Nanobody recognition of an HMA domain from Lactobacillales

A leucine on an exposed strand marked this site on an HMA domain-containing protein from Lactobacillales, with a helix rich in glutamates running alongside it. The binder was a nanobody. All structures and binding outcomes described here came from computation, and none was measured in an experiment.

Target sequence: MQKILAEVKDMYCYHCEEDIVEALEKIDGVLLAGADFKHNRLVLAYDEKRFSKTQLSDIVTSVGFTVTRVLEKP

Starting nanobody: QVQLVEYGGGSVQAGGYLRLSCVASGSTSSIYVVGWYRQAPGKERELVASIQSSGSTSYADSVKGRFTISRDNAKNTVYLQMNSLKPEDTAVYYCAALAIDGEVSFYWGQGTQVTVSS

A model of the two together, with the target as the first chain:
């Protein structure tokens, strides 16, 4: 199990949180996702055998937002 | 550090209901998301519902319309209301949390058994 903390720009409301979290939690290997629009943060726990951290940026982009920085162990 | 303890498991007949509780203690203000997982015999754990610190929720398709996740921040407790229970809902239910307190941490509860008989 691996964990990611990422910064995401233009996440303005809890509805943005719902979109990002719903998209991530449907992906095989994602254990739990958290989003916090007030701090522009995305936190993820995942199974590295089934999910790669390079997928994160693509998924976030697909729902209309941008990962600006990734911190695996902040 | 965060500790999670589940309550409310038990046996019920199909069509019945149960409410599970996940009580958090320790550095609870650092929690960003709480989820409920279940693991049936011979199967992998699956996420059934999650709730963000903001109150936003997400559900697995298999439980939508039947299960409701909610939060009482004053009690540091997350609930899973399970209605219209089916035998296939039989599993050990686990509470899980992601927290940020300088670093990202993931926590599991010990699990609580739910048994639904026909």
């Amino acid at each position: 199990m691996q964990k990611i903390l990422a910064e995401v720009k233009d996440m303005y409301c809890y509805h943005c949180e719902e979109d990002i979290v719903e998209a991530l939690e449907k992906i095989d290997g994602v254990l739990l996702a958290g989003a916090d629009f007030k701090h522009n943060r995305l936190v993820l726990a995942y199974d590295e055998k089934r999910f790669s951290k390079t997928q994160l940026s693509d998924i976030v982009t697909s729902v209309g937002f941008t990962v600006t920085r990734v911190l695996e162990k902040p | 550090q965060v500790q999670l303890v589940e309550y409310g498991g038990g046996s019920v007949q199909a069509g019945g209901y149960l409410r599970l509780s996940c009580v958090a203690s320790g550095s609870t203000s650092s929690i960003y998301v709480v989820g409920w997982y279940r693991q049936a015999p011979g199967k992998e754990r699956e996420l059934v519902a999650s709730i963000q610190s903001s109150g936003s929720t997400s559900y697995a398709d298999s439980v939508k319309g039947r299960f409701t996740i909610s939060r009482d921040n004053a009690k540091n407790t997350v609930y899973l209301q399970m209605n219209s229970l089916k035998p296939e809902d039989t599993a050990v239910y686990y509470c899980a949390a992601l927290a940020i307190d300088g670093e990202v941490s993931f926590y599991w509860g010990q699990g609580t058994q739910v048994t639904v008989s026909s």

Residues are numbered sequentially along each chain, without an antibody numbering scheme. At the start, that leucine, the target's Leu32, was surrounded by the binder's Val33 (CDR1), Leu47 (framework), and Leu98 and Phe106 (CDR3). Serines in the binder's CDR2 hydrogen-bonded to the target helix. Each design was built on the current lead and compared with it.

1. Ser53 to Arg and Ser58 to Phe, both in CDR2, were predicted to tighten the binder's hold. Ser58 had hydrogen-bonded to the target's Glu25, whereas Phe58 lay across Glu22, Glu25 and Lys26. The carbon stems of such charged residues can offer a ring a broad surface, which may have outweighed the lost bond. Position 53 made no steady contact before or after, though its share could not be separated. This design became the current lead.

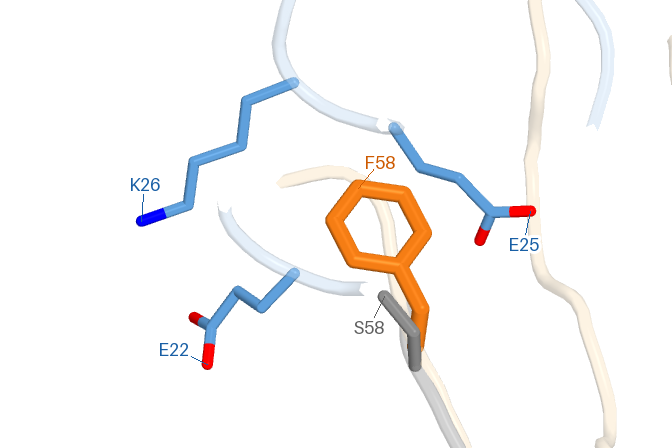
Ser58 to Phe beside the target's Glu22, Glu25 and Lys26, with the old side chain gray, the new one orange and target residues blue. Throughout, dashed lines are the polar contacts of just the one model drawn; the text goes by what most predictions agree on, which may be fewer bonds.

2. With Tyr32 to Phe in CDR1 and Ala96 to Asp in CDR3, the modelled binding was about as good as the current lead's. Phe32 kept the tyrosine's contacts with the target's Asp36 and Val43 and added Gly34 and Ala35, while position 96 stayed at the fringe. The binder's Tyr37 lost its hold on the target's Leu31, but its Arg45 reached that residue and its Val104 reached Leu5. Gains and losses perhaps cancelled, and neither edit was kept.

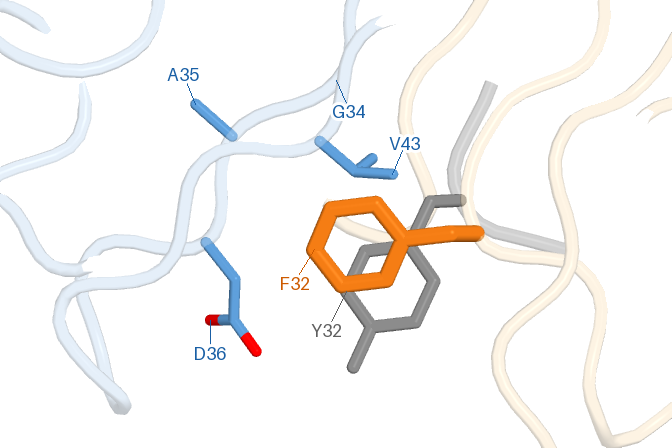
Tyr32 to Phe with the target's Gly34, Ala35, Asp36 and Val43.

3. There was reason to expect weaker binding from Gly55 to Gln and Ser56 to Lys in CDR2. Lys56 formed a salt bridge with the target's Glu18 but gave up the serine's contact with Tyr14, and Gln55 found no steady partner. The binder's Val33 and Leu98 also lost the target's Ala33 and Ala45, respectively. An exposed ion pair may have been poor compensation, and the edits were dropped.

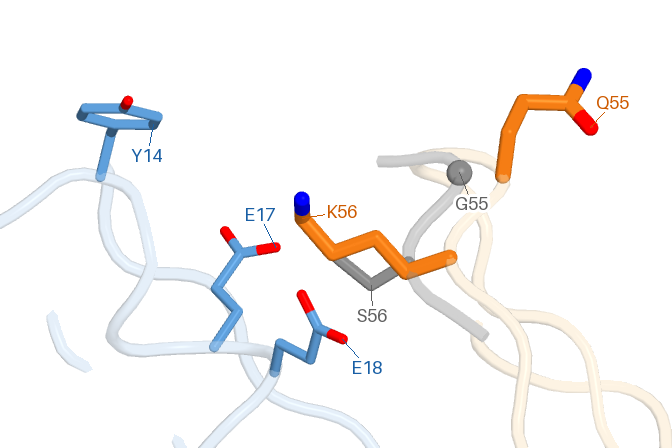
Gly55 to Gln and Ser56 to Lys near the target's Tyr14, Glu17 and Glu18.

4. The prediction for Ser54 to Met in CDR2 with Phe106 to Tyr in CDR3 placed the design below the current lead. Met54 traded a hydrogen bond to the target's Glu17 for packing against Glu17 and Phe37. Tyr106 still met the target's Met1, Leu32 and Ala45 but lost Leu31, possibly because a hydroxyl suited this nonpolar patch poorly. Either edit could have been responsible, and neither was retained.

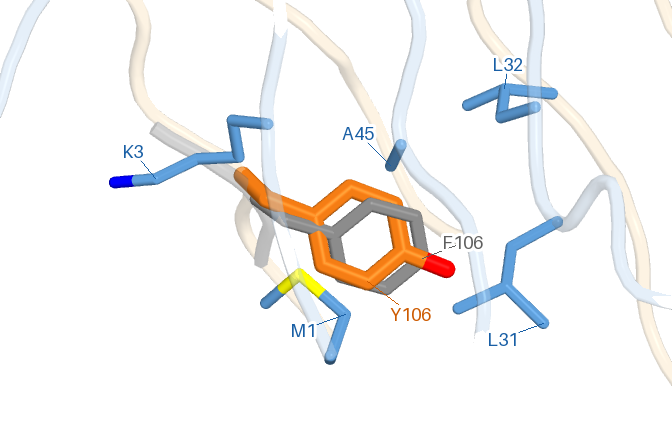
Phe106 to Tyr among the target's Met1, Lys3, Leu31, Leu32 and Ala45.

5. Provided Val33 to Thr in CDR1 and Ile100 to Ser in CDR3 were present, the computed hold tightened. Val33 had rested on the target's Leu32, Ala33 and Gly34. Threonine, similar in shape but bearing a hydroxyl, hydrogen-bonded to the Ala33 backbone instead, plausibly satisfying an exposed strand edge. Ser100 preserved the contact with the target's Val43. The binder's Tyr32 gained the target's Gly34 and Ala35, and its Leu47 gained Leu32, although its Leu98 lost Ala45. Both edits entered the current lead.

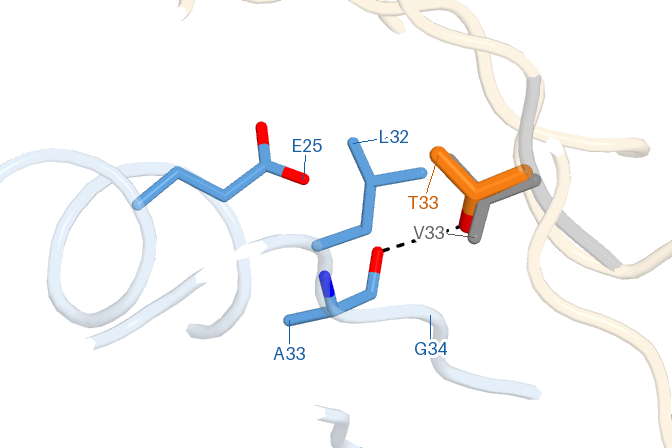
Val33 to Thr beside the target's Glu25, Leu32, Ala33 and Gly34.

6. With Val34 to Met in CDR1 and Ser54 to Gly in CDR2, the target was predicted to be engaged about as well as before. Neither residue at binder position 34 made steady contact. Gly54 surrendered the hydrogen bond to the target's Glu17 and only grazed Tyr14, and the binder's Leu47 slipped off Leu32. The serine's bond therefore seemed dispensable in this setting. The current lead was unchanged.

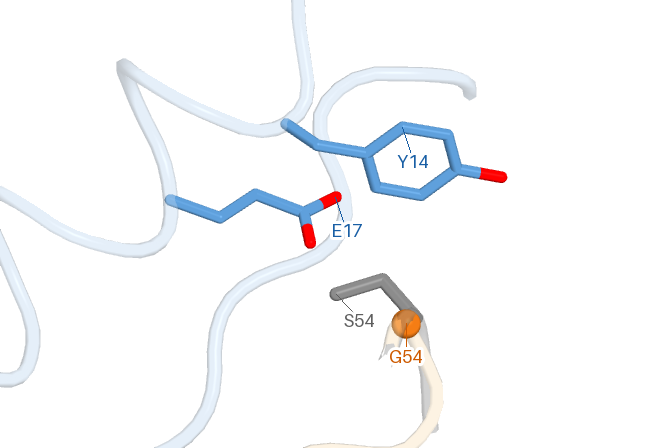
Ser54 to Gly near the target's Tyr14 and Glu17.

7. Phe58 to Asn and Phe106 to Leu were expected to weaken binding. Asn58 touched the target's Glu22 and hydrogen-bonded to Glu25 but did not reach Lys26. Leu106 retained only Met1, leaving the target's Leu31, Leu32 and Ala45. The binder's Thr33 also exchanged its backbone bond for simple packing. Removing both rings probably left too much surface uncovered, and the design was set aside.

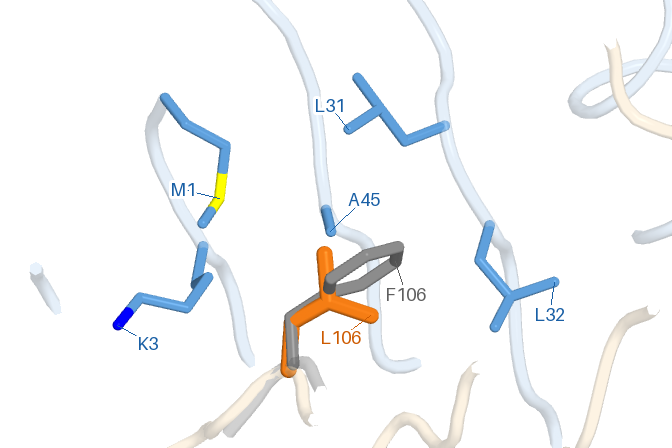
Phe106 to Leu among the target's Met1, Lys3, Leu31, Leu32 and Ala45.

8. Tyr32 to Phe combined with Ser54 to Gly fell below the current lead in predicted binding. Phe32 met the same target residues as the tyrosine, while Gly54 again lost the bond to the target's Glu17 and most of its contact with Tyr14. Each edit had appeared in a design that held level, and the contacts did not explain why this pairing fared worse. It was not adopted.

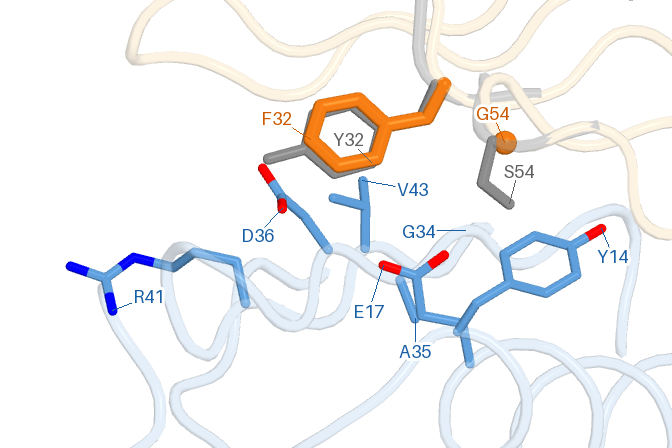
Tyr32 to Phe and Ser54 to Gly with the target's Tyr14, Glu17, Gly34, Ala35, Asp36 and Val43.

9. Given Gly35 to Ala in CDR1 and Phe58 to Lys, the modelled hold loosened greatly. Lys58 formed a salt bridge with the target's Glu25 but abandoned Glu22 and Lys26. Ala35 pressed on the target's Leu32, which glycine had only brushed. The binder's framework also suffered, as Tyr37 lost packing with the target's Leu31, Leu47 with Glu25, and Glu44 its salt bridge to Arg50. The added methyl may have wedged the surfaces apart, though the missing ring could also have been responsible. Both edits were discarded.

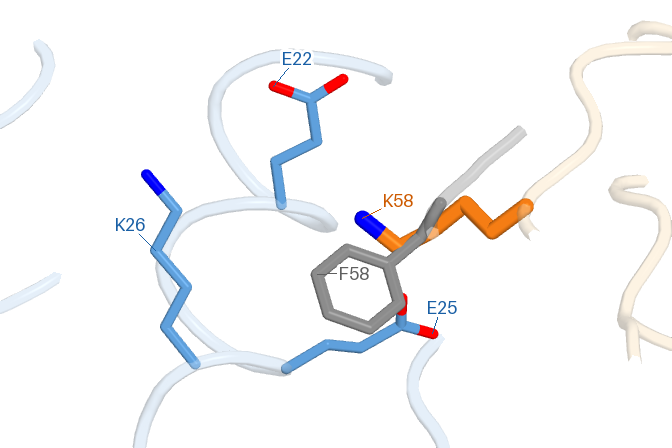
Phe58 to Lys beside the target's Glu22, Glu25 and Lys26.

10. With Ser54 to Gly and Ser56 to Gly, the target was predicted to be engaged better than by the current lead. The glycines only skimmed the target's Tyr14, Glu17 and Glu18, but the backbone of the binder's Thr57 gained a hydrogen bond to Glu18. A smaller, more flexible turn may have let the main chain approach the helix. Since Gly54 had brought no gain in other pairings, Gly56 or the combination probably mattered. This design became the current lead.

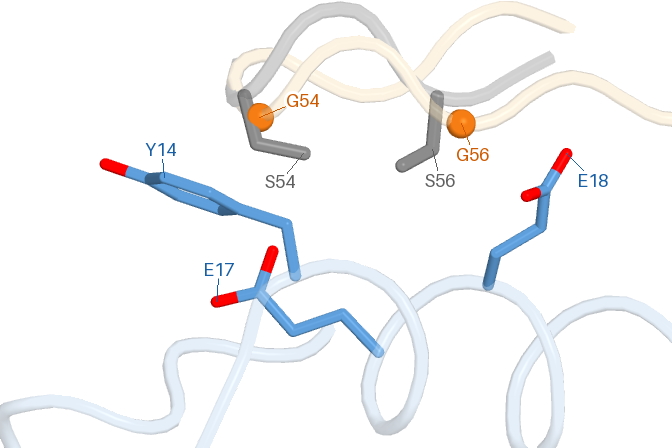
Ser54 to Gly and Ser56 to Gly near the target's Tyr14, Glu17 and Glu18.

11. There was reason to expect far weaker binding from Tyr32 to Pro in CDR1 and Ser50 to Gly in CDR2. The variant could not be placed reliably on the target, so its contacts were unknown. Tyr32 had covered the target's Gly34, Ala35, Asp36 and Val43, and Ser50 had hydrogen-bonded to Glu25. The edits removed both side chains, and proline may also have distorted the loop. Neither was kept.

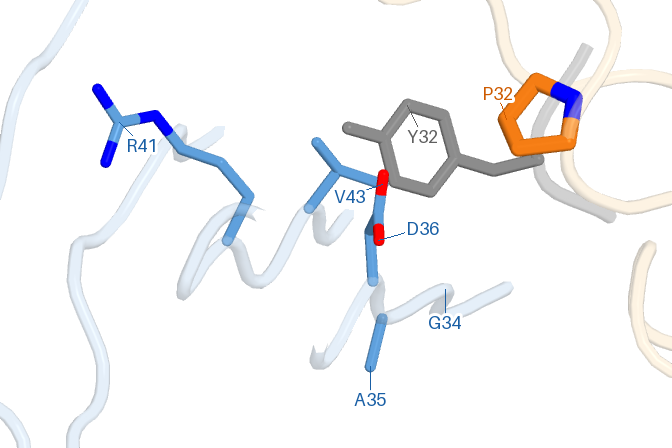
Tyr32 to Pro, laid onto the earlier design's pose, with the target's Gly34, Ala35, Asp36 and Val43.

12. The prediction put Thr33 to Trp with Gly35 to Glu, both in CDR1, far below the current lead. Here too the binding orientation was uncertain. Tryptophan removed the hydroxyl suited to the target's Ala33 backbone, and glutamate put bulk and charge where glycine had sat next to the target's Leu32. Crowding against the strand was a plausible cause, and the design was rejected.

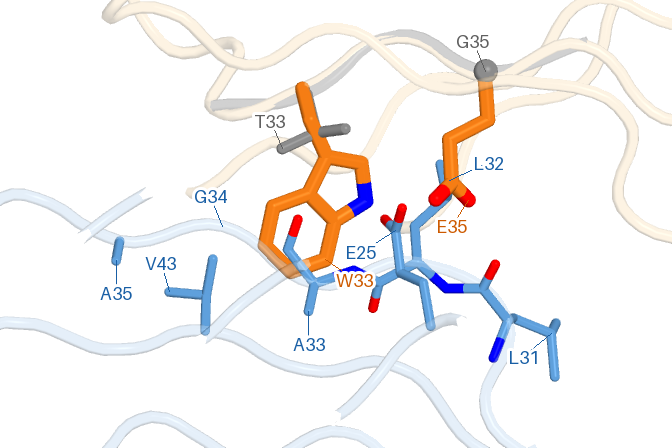
Thr33 to Trp and Gly35 to Glu, laid onto the earlier design's pose, near the target's Glu25, Leu31, Leu32 and Ala33.

13. With Gly35 to Asn and Phe58 to Leu present, the computed hold was far looser. Asn35 touched the target's Leu32 and hydrogen-bonded to Glu25 and the Leu31 backbone, while Leu58 reached only Glu22. The binder's Val104 gained a backbone bond to the target's Lys3, but its Tyr37 and Leu47 lost their packing against the target. As in design 9, filling position 35 and removing the ring at 58 appeared to unseat the framework. The edits were dropped.

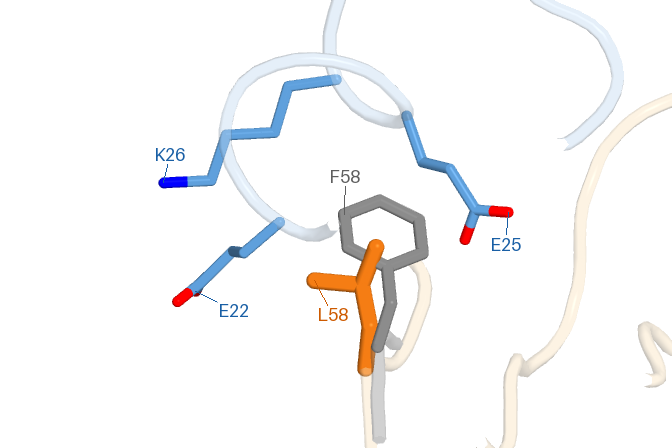
Phe58 to Leu beside the target's Glu22, Glu25 and Lys26.

14. With Gln52 to Arg and Phe58 to Glu in CDR2, predicted engagement was far worse. Arg52 kept the glutamine's contact with the target's Val21 and added a salt bridge to Glu25. Glu58, however, replaced the ring with a negative charge close to the target's Glu22, where repulsion was likely. The binder's Leu47 lost its contacts and its Thr57 lost the bond to the target's Glu18. The current lead stood.

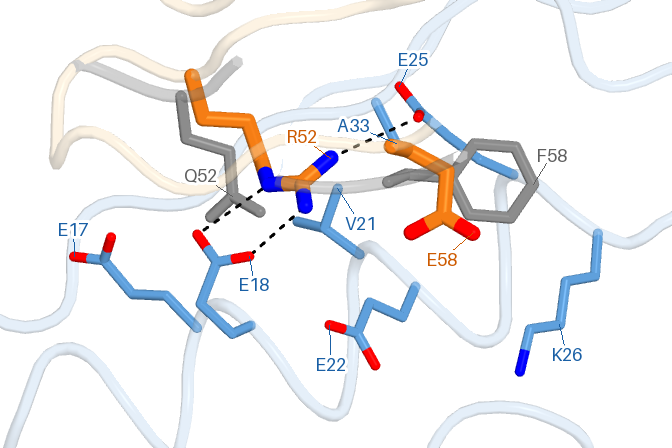
Gln52 to Arg and Phe58 to Glu near the target's Glu18, Val21, Glu22, Glu25 and Lys26.

15. Gln52 to Lys and Glu103 to Tyr, the latter in CDR3, were expected to make binding far weaker. Lys52 also touched the target's Val21 and paired with Glu25, while Tyr103 lost the glutamate's contact with Lys73. The binder's Thr33 and Ser100 gained some packing, but its Thr57 let go of the target's Glu18 and its Phe58 of Glu22. A long cation at 52 may have pushed CDR2 out of place, although neither design isolated it. Both edits were discarded.

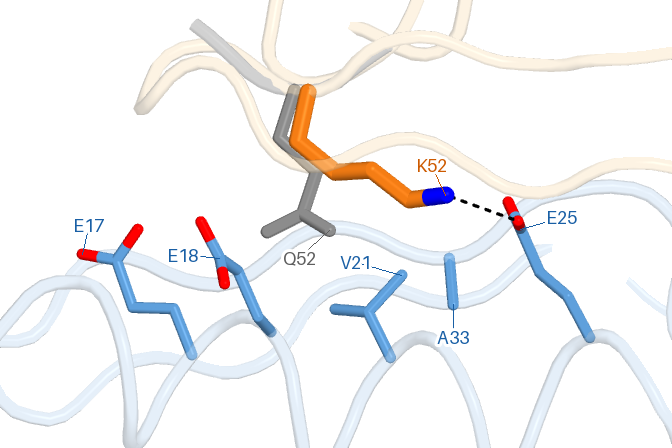
Gln52 to Lys near the target's Glu17, Glu18, Val21, Glu25 and Ala33.

16. Gly56 to Ser in CDR2 with Ser105 to Asn in CDR3 came out below the current lead in modelled binding. Position 105 remained only marginally in contact with the target's Lys3. The restored Ser56 leaned on the target's Glu18, and the binder's Thr57 lost its backbone bond there, although its Gln52 gained a bond to the target's Ala33 backbone. This supported the inference that glycine at 56 allowed a closer main-chain approach. Neither edit was kept.

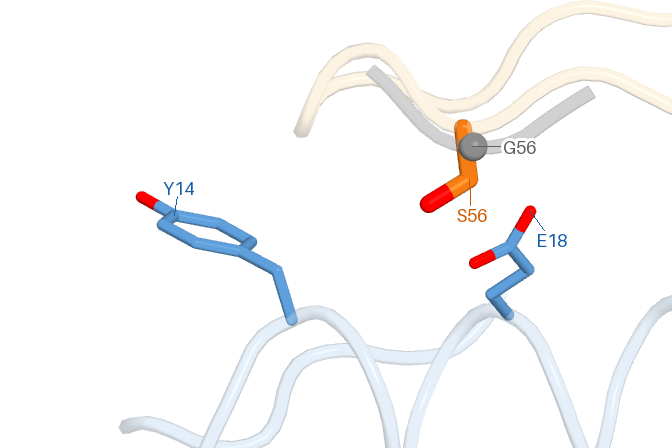
Gly56 to Ser near the target's Tyr14 and Glu18.

The best overall was design 10, predicted to bind far better than the starting nanobody. It carried Val33 to Thr, Ser53 to Arg, Ser54 to Gly, Ser56 to Gly, Ser58 to Phe and Ile100 to Ser. Its interface was modelled with confidence, and in it the binder's Arg53 formed a salt bridge with the target's Asp36.

Final nanobody: QVQLVEYGGGSVQAGGYLRLSCVASGSTSSIYTVGWYRQAPGKERELVASIQRGGGTFYADSVKGRFTISRDNAKNTVYLQMNSLKPEDTAVYYCAALASDGEVSFYWGQGTQVTVSS

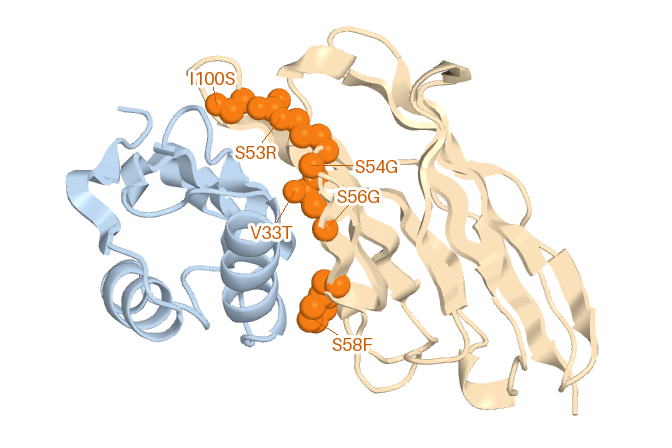
The final complex, with the target pale blue, the binder pale orange and the side chains that differ from the start as orange spheres.

Although the edits came in pairs, the predictions favored a consistent pattern. The target's nonpolar strand surface, around Leu31, Leu32, Val43 and Ala45, was best covered by the binder's Tyr37, Leu47, Leu98, Val104 and Phe106. Along the strand edge, they favored an aromatic ring at binder position 32, a small hydrogen-bonding threonine at 33 and glycine at 35. Against the acidic helix, they favored phenylalanine at 58, neutral Ser50 and Gln52, and a glycine-rich turn that let the Thr57 backbone reach the target's Glu18.

The predictions disfavored designs with any side chain at binder position 35, proline at 32, tryptophan at 33, or a replacement for the phenylalanine at 58 or 106. Designs that added lysine or arginine at 52, 56 or 58 formed salt bridges yet fared worse, as did the one with glutamate at 58. On this acidic helix, the predictions favored close fit over added charge.